Design review of a minibinder against a bacterial DUF222 domain-containing protein

Target sequence: MPPPTDVFAADVADAVSDRLLGLYAEAAEVIGQRNALDGRLVDIVAEIDGGAGPSLWGDTGCRSLPELVAWRFGMSPRNAQVMVAIARRVEVFPRLADSLREGQLSVDQFGVIAERAADGSDDHYAELAKTATVTQLRTAVKQEPRPDPE

Starting binder, 71 residues: MTEFEKKVIEYTKEGEKIKKVLKEADSYEEHDIYTDYSVAYMSYIFFQGDEDKLSEAVEEAKKEFEEYEKR

In silico complex, binder last:
């Protein structure tokens, strides 16, 4: 009677699963810190754009705030546009902004909301973002009713 | 009862199961299906079913959810 041939394989599979769970925990910590730092960058960009005082970028030679962000912060033009869109709407989305600063929300998630979501939708998207992927959030924002241009 | 009120009741009825599954999910398919269902219904309710695309999204998500639940 052969012994269970997959006893060794089961031990290896358990070790692989345990390693993956450990990497998930490490990645969650790293990603949380990254998100919080992006929240700090968002707040810096908002201040540069005149959040609490005068706009600070007018004499930089840049033609737009995204151009300055791309240049000075080493971001692609698209990522700079997203960062600026978020920074300009942090007061519209205070729960989402707090989630980013606390490391629970990513710039990718906030970006799809900030670029298109209606004013007054902070509570709605703050709840959706707890579970939704960036793709699911983009879909949700695209489903918003649109004002009739007439 | 209006169609909107029916959808609110339907989502509320499933609400405790949805919360539990999403909190404890370690299956990509379970997370994906239940999140799509939740997103569609929450969006429909928040925007009060104002456009056909909201109703269409709910019906598609409900179809996928019900097919998954039968397995």

The site on the DUF222 domain-containing protein lay near the C-terminal end of the target sequence. It ran from Ser121 across a largely helical surface bearing His124, Leu128, Thr131, Gln136 and Ala140, and ended in a loop at Glu144, Pro145 and Arg146. The starting binder laid its second helix along this surface, with His31, Asp32 and Asp36 supplying hydrogen bonds and Thr35, Val39, Met42, Phe46 and Phe47 supplying packing. The binder's following loop and the start of its third helix met target residues 142 to 146. All structures and outcomes here came from computational predictions, and none was measured.

Met42Glu, in the binder's second helix, was predicted to be neutral relative to the starting design. Methionine had rested against target Leu128, and glutamate did the same. Its two methylene groups probably supplied enough nonpolar surface for that contact while the charged tip stayed in solvent. Met42 was retained.

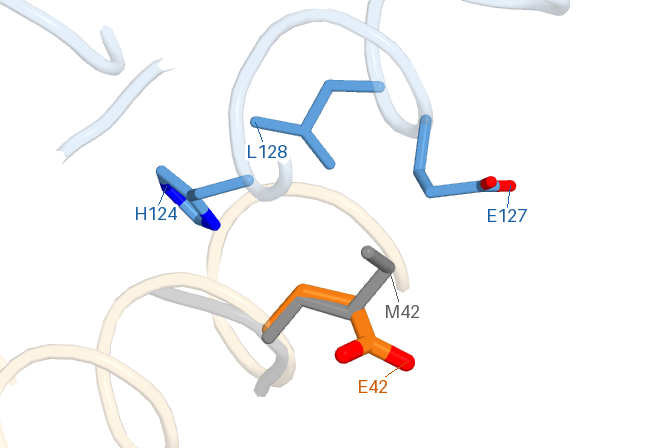
Met42Glu, with the old side chain in gray, the new one in orange and target His124, Glu127 and Leu128 in blue. Here and below, any dashes link polar atoms that lie close in one sampled model; the text goes by what most predictions agree on, which may be fewer bonds.

Val39Phe, a turn earlier in that helix, was predicted to be damaging. Valine had sat against target Leu128 and Ala140, whereas the phenylalanine design could not be placed on the target with confidence. Both residues are hydrophobic, so the likely problem was a ring too large for the space. Valine stayed.

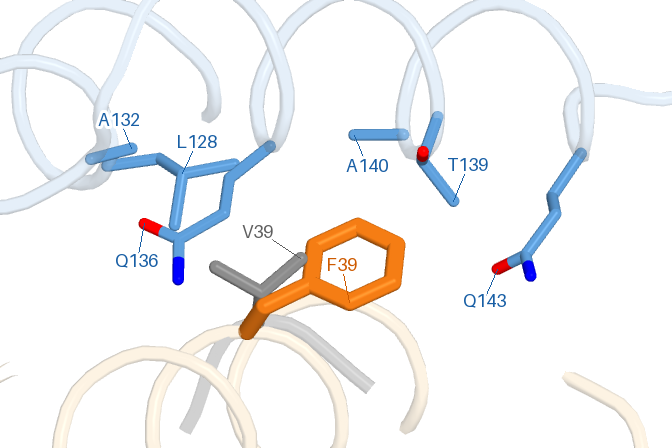
Val39Phe with target Leu128, Ala132, Gln136, Thr139, Ala140 and Gln143.

In the binder loop after the second helix, Asp50Lys was predicted to be beneficial. Aspartate and lysine both lay against target Pro145, so the contacts alone did not explain the gain. A positive charge may have suited a loop that approached target Glu144 and had several acidic neighbours of its own. This became the best design so far, and Lys50 was carried forward.

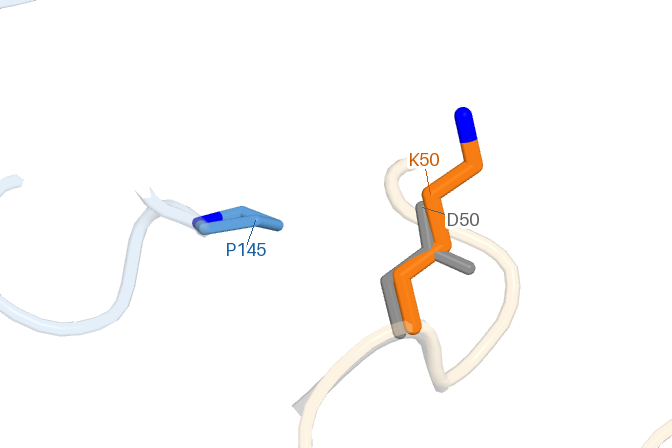
Asp50Lys beside target Pro145.

Lys53Trp, at the start of the binder's third helix, was predicted to be deleterious against that new baseline. Lysine had leaned on target Gln143 and hydrogen-bonded to the backbone of target Glu144, but tryptophan gave no reliable binding arrangement. A slender, flexible amine can reach the exposed carbonyls at the end of a target helix, which a rigid indole probably could not. The mutation was dropped.

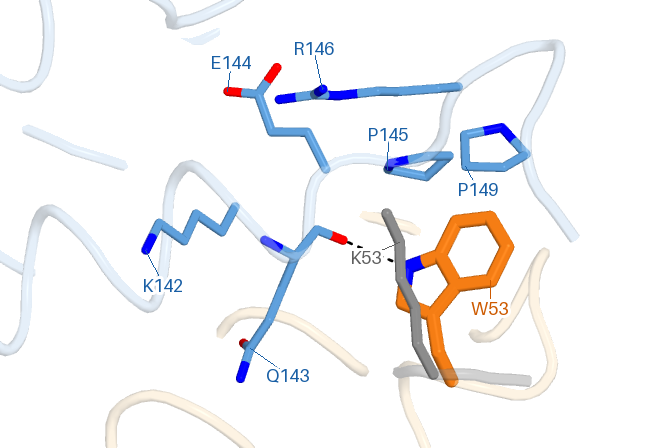
Lys53Trp with target residues Lys142 to Arg146 and Pro149.

Phe46Ser, late in the binder's second helix, was predicted to be strongly damaging. The phenyl ring had covered target Ser121 and His124, and with serine the binder's position became uncertain. A small polar side chain presumably could not replace the broad surface that the ring offered the histidine. Phe46 was kept.

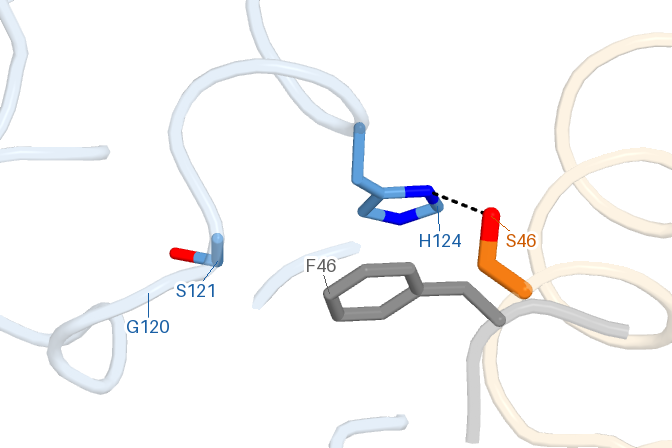
Phe46Ser with target Gly120, Ser121 and His124.

At the neighbouring binder position, Phe47Ile was predicted to be highly deleterious. Phenylalanine had pressed against target Glu144 and Pro145, while isoleucine yielded no dependable complex. Aromatic faces stack well on proline rings, and a branched aliphatic side chain may have lacked the necessary shape and reach. The best design so far was unchanged.

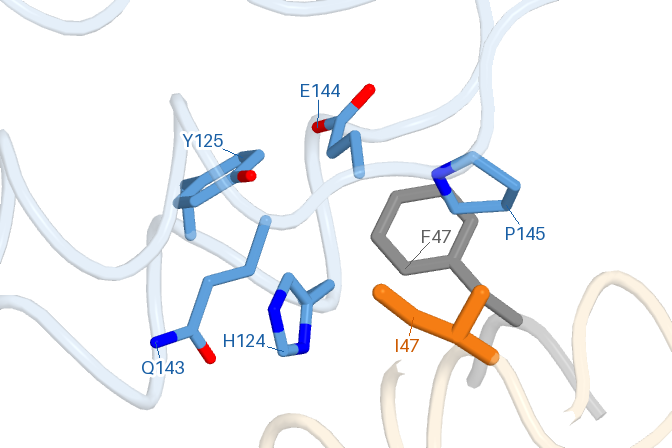
Phe47Ile with target His124, Tyr125, Gln143, Glu144 and Pro145.

Thr35Leu, earlier in the binder's second helix, was predicted to be severely damaging. Threonine had fitted against target Thr131, Ala132 and Gln136, and no convincing placement emerged with leucine. This compact, partly polar patch seemed to suit a small side chain with a hydroxyl, although the design could not separate added bulk from lost polarity. Threonine remained.

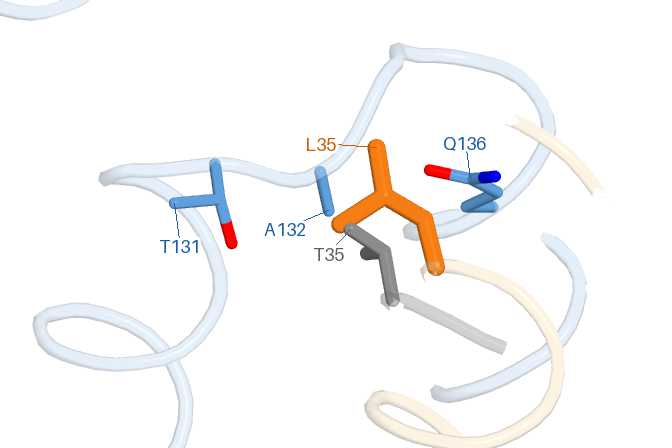
Thr35Leu with target Thr131, Ala132 and Gln136.

The binder loop mutation Glu51Leu was predicted to be strongly deleterious. Glutamate had touched target Pro145 and made a hydrogen bond to the backbone of target Arg146. The leucine complex was too uncertain for contacts to be read, leaving open whether the cause lay at the interface or in the loop's own conformation. It was not carried forward.

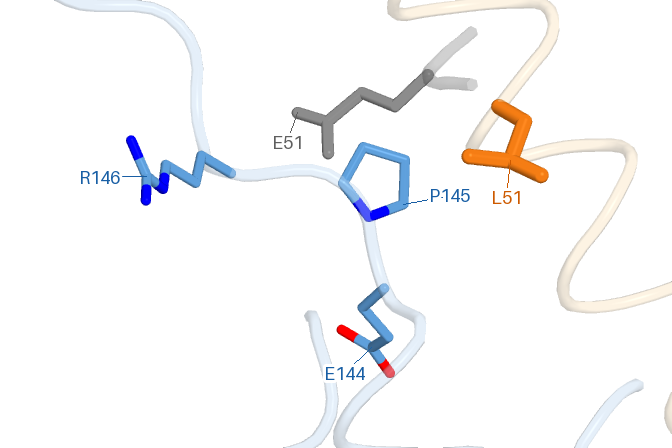
Glu51Leu, laid onto the earlier design's pose, with target Glu144, Pro145 and Arg146.

Phe46Tyr, in the binder's second helix, was predicted to be damaging. Phenylalanine's fit against target Ser121 and His124 gave way to an unresolved binding mode, although only a hydroxyl had been added. The ring's tip may have had little room for a polar group. The penalty was smaller than for serine, consistent with the ring itself having value, and phenylalanine stayed.

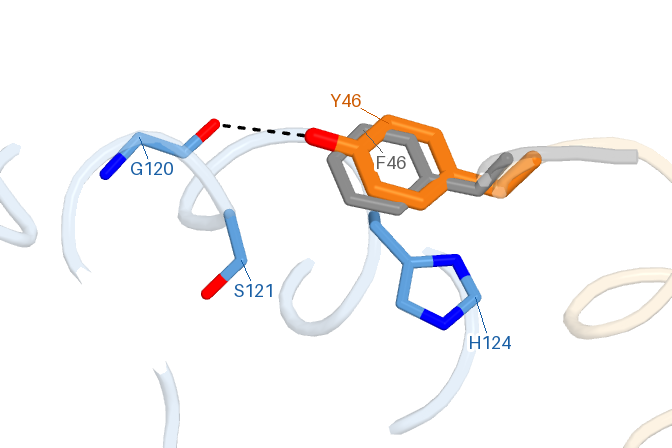
Phe46Tyr with target Gly120, Ser121 and His124.

Back in the binder loop, Lys50Leu was predicted to be highly damaging. Lysine had contacted target Pro145, whereas the leucine design found no well-defined position. With both aspartate and lysine supporting a modelled complex, this position appeared to need a polar residue despite lying against a proline. Lys50 was retained.

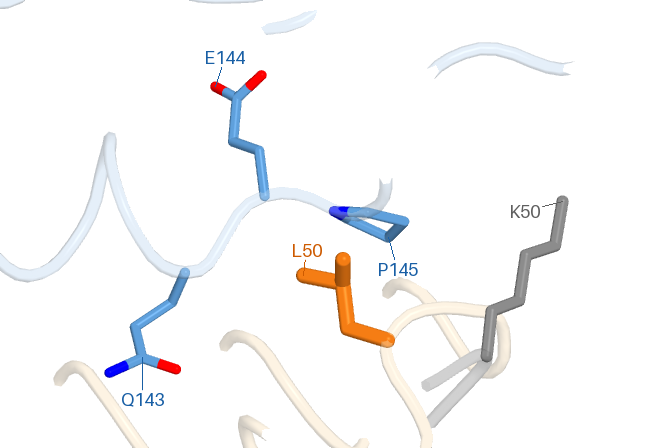
Lys50Leu, superimposed on the earlier design's pose, with target Gln143, Glu144 and Pro145.

Leu54Val, in the binder's third helix, was predicted to be deleterious. Leucine had reached target Gln143 and Pro145, but the shorter valine only grazed Gln143. Two hydrogen bonds to the target backbone also disappeared, from binder Glu51 to Arg146 and from binder Lys53 to Glu144. Leucine's reach probably helped seat this whole segment, and it was kept.

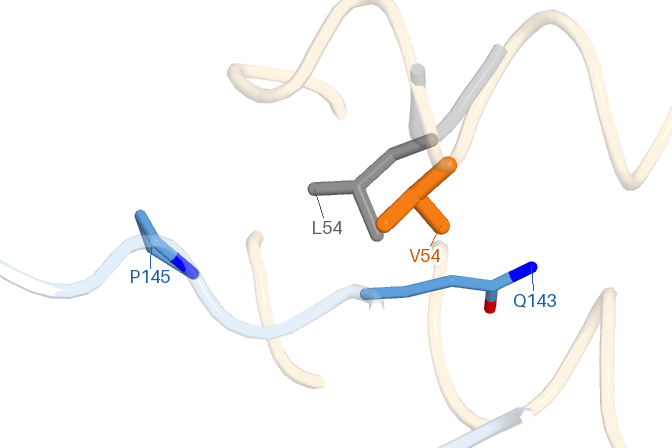
Leu54Val with target Gln143 and Pro145.

On the binder's second helix, Ser43Tyr was predicted to be severely deleterious. Serine had made only glancing contact with target His124, Leu128 and Ala140, and tyrosine left the binder without a trustworthy placement. Light contact with several residues may have marked a narrow gap, too tight for an aromatic ring. Serine stayed.

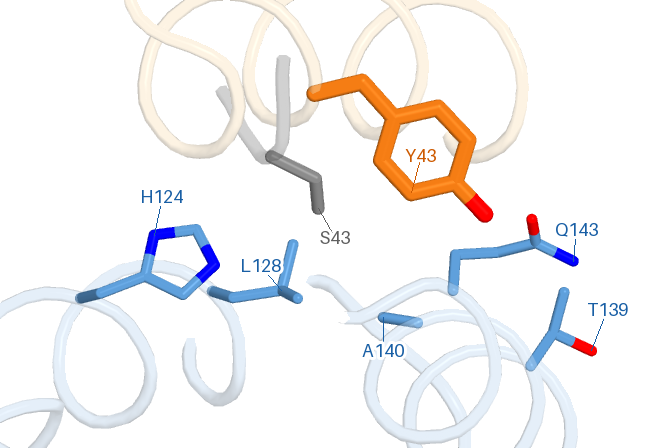
Ser43Tyr with target His124, Leu128, Thr139, Ala140 and Gln143.

Glu51Pro, in the binder loop, was predicted to be tolerated, leaving the design about level with the best so far. Proline kept the contact with target Pro145 but lost the hydrogen bond to target Arg146, and binder Lys53 lost its bond to target Glu144. Loss of those backbone bonds was therefore unlikely to explain the Glu51Leu or Leu54Val results by itself. Proline may have supported a loop shape that leucine at position 51 did not. With no clear gain, Glu51 was retained.

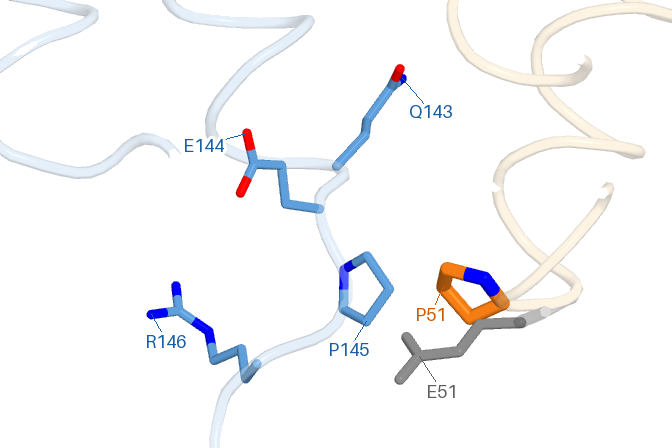
Glu51Pro with target Gln143, Glu144, Pro145 and Arg146.

Near the end of the binder's second helix, Phe47Ala was predicted to be severely damaging. Phenylalanine had lain against target Glu144 and Pro145, but with alanine the complex could not be modelled reliably. A lone methyl group probably left that surface uncovered. Since the larger isoleucine had also fared very poorly, the position seemed to call for a flat aromatic ring as well as nonpolar character. Phe47 was kept.

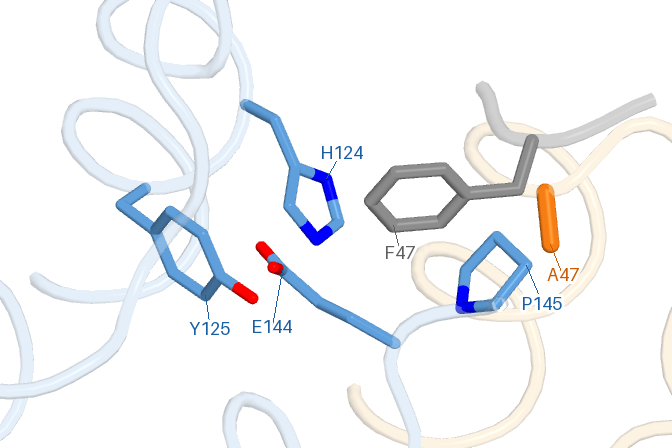
Phe47Ala with target His124, Tyr125, Glu144 and Pro145.

Ser38Tyr, midway along the binder's second helix, was predicted to be advantageous. Serine had made no consistent contact, whereas tyrosine reached target Leu128 and Thr131. Binder His31 and Thr35 also each gained a hydrogen bond to target Thr131. The ring probably covered unused surface beside the existing interface and helped its neighbours settle. This became the best design so far, carrying Tyr38 along with Lys50.

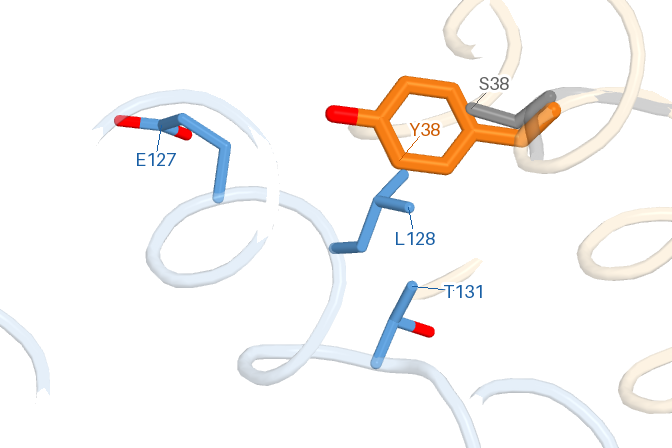
Ser38Tyr with target Glu127, Leu128 and Thr131.

A turn further along that helix, Tyr41Leu was predicted to be beneficial. Neither side chain had a lasting contact with the target. Elsewhere, Lys19 in the binder's first helix gained a salt bridge to target Glu127, and binder Lys53 gained a hydrogen bond to the backbone of target Lys142. The effect was presumably indirect, perhaps through adjusted packing among the binder's own helices. Leu41 joined Tyr38 and Lys50 in the best design so far.

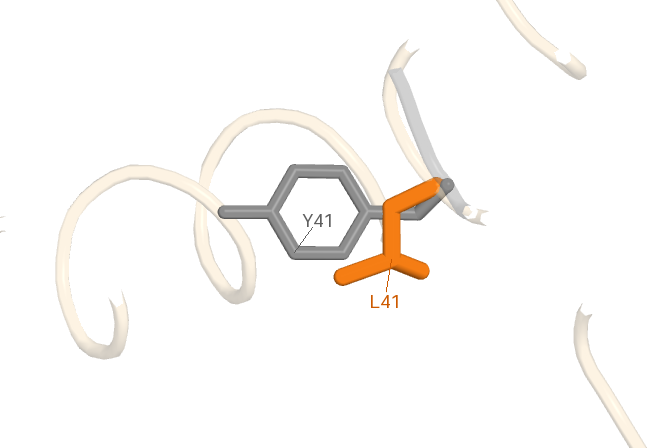
Tyr41Leu, with no target residue near enough to be drawn.

Glu56Lys, a charge reversal in the binder's third helix, was predicted to be neutral. Neither residue engaged the target steadily. The salt bridge between binder Lys19 and target Glu127 vanished without evident cost, suggesting that it was not the main source of the Tyr41Leu gain. Glu56 was kept.

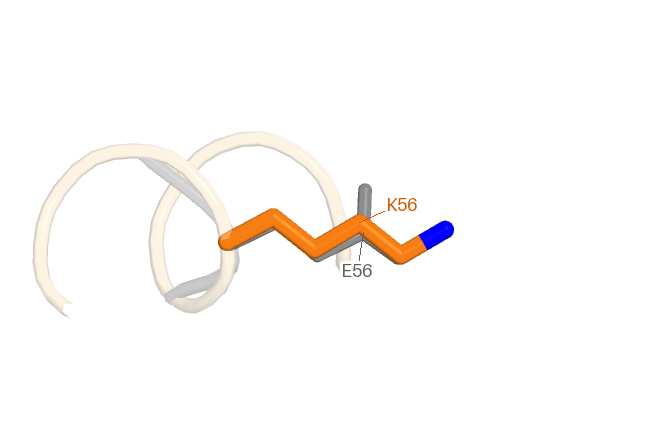
Glu56Lys, with no target residue close enough to appear.

Also in the binder's third helix, Leu54Ala was predicted to be strongly damaging. Leucine had rested on target Gln143, while alanine made no persistent contact. Binder Lys53 lost both its packing against target Gln143 and its bond to the backbone of target Lys142, and binder Val39 parted from target Ala140. Together with the milder valine result on an earlier design, this suggested that the interface loosened as position 54 shortened. Leucine stayed.

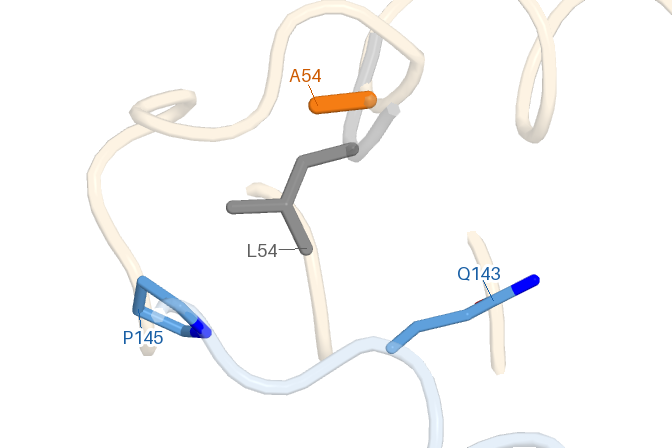
Leu54Ala with target Gln143 and Pro145.

The best design overall combined Ser38Tyr/Tyr41Leu/Asp50Lys. Together these mutations were predicted to be highly advantageous relative to the start, and the interface was modelled with confidence.

Final binder sequence: MTEFEKKVIEYTKEGEKIKKVLKEADSYEEHDIYTDYYVALMSYIFFQGKEDKLSEAVEEAKKEFEEYEKR

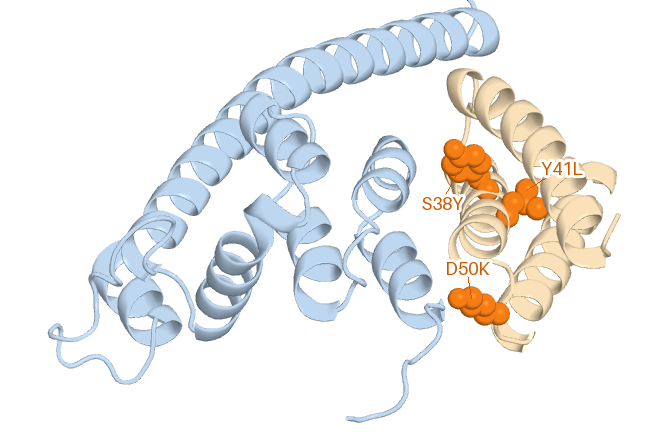
The whole final complex, with the target in pale blue, the binder in pale orange and the side chains that differ from the start as orange spheres.

For this target, the predictions favored a binder helix with side chains closely matched in size to the surface around target Leu128. They preferred compact residues at binder Thr35, Val39 and Ser43, where each enlargement was damaging, and a tyrosine at binder position 38 to cover target Leu128 and Thr131. They also favored binder Phe46 against target Ser121 and His124, and binder Phe47 against target Glu144 and Pro145. Binder His31, Asp32 and Asp36 supplied modelled hydrogen bonds to target Thr131 and Gln136, but were never varied. Away from direct contact, leucine was preferred to tyrosine at binder position 41.

Against target residues 142 to 146, the predictions favored lysine at binder positions 50 and 53, glutamate or proline at 51, and the full length of leucine at 54. Binder positions 42 and 56 each tolerated the one change of charge tried. The changes the predictions disfavored were added bulk at 35, 39, 43 or 53, leucine in the loop at 50 or 51, a shorter side chain at 54, and every tested replacement of the two interface phenylalanines.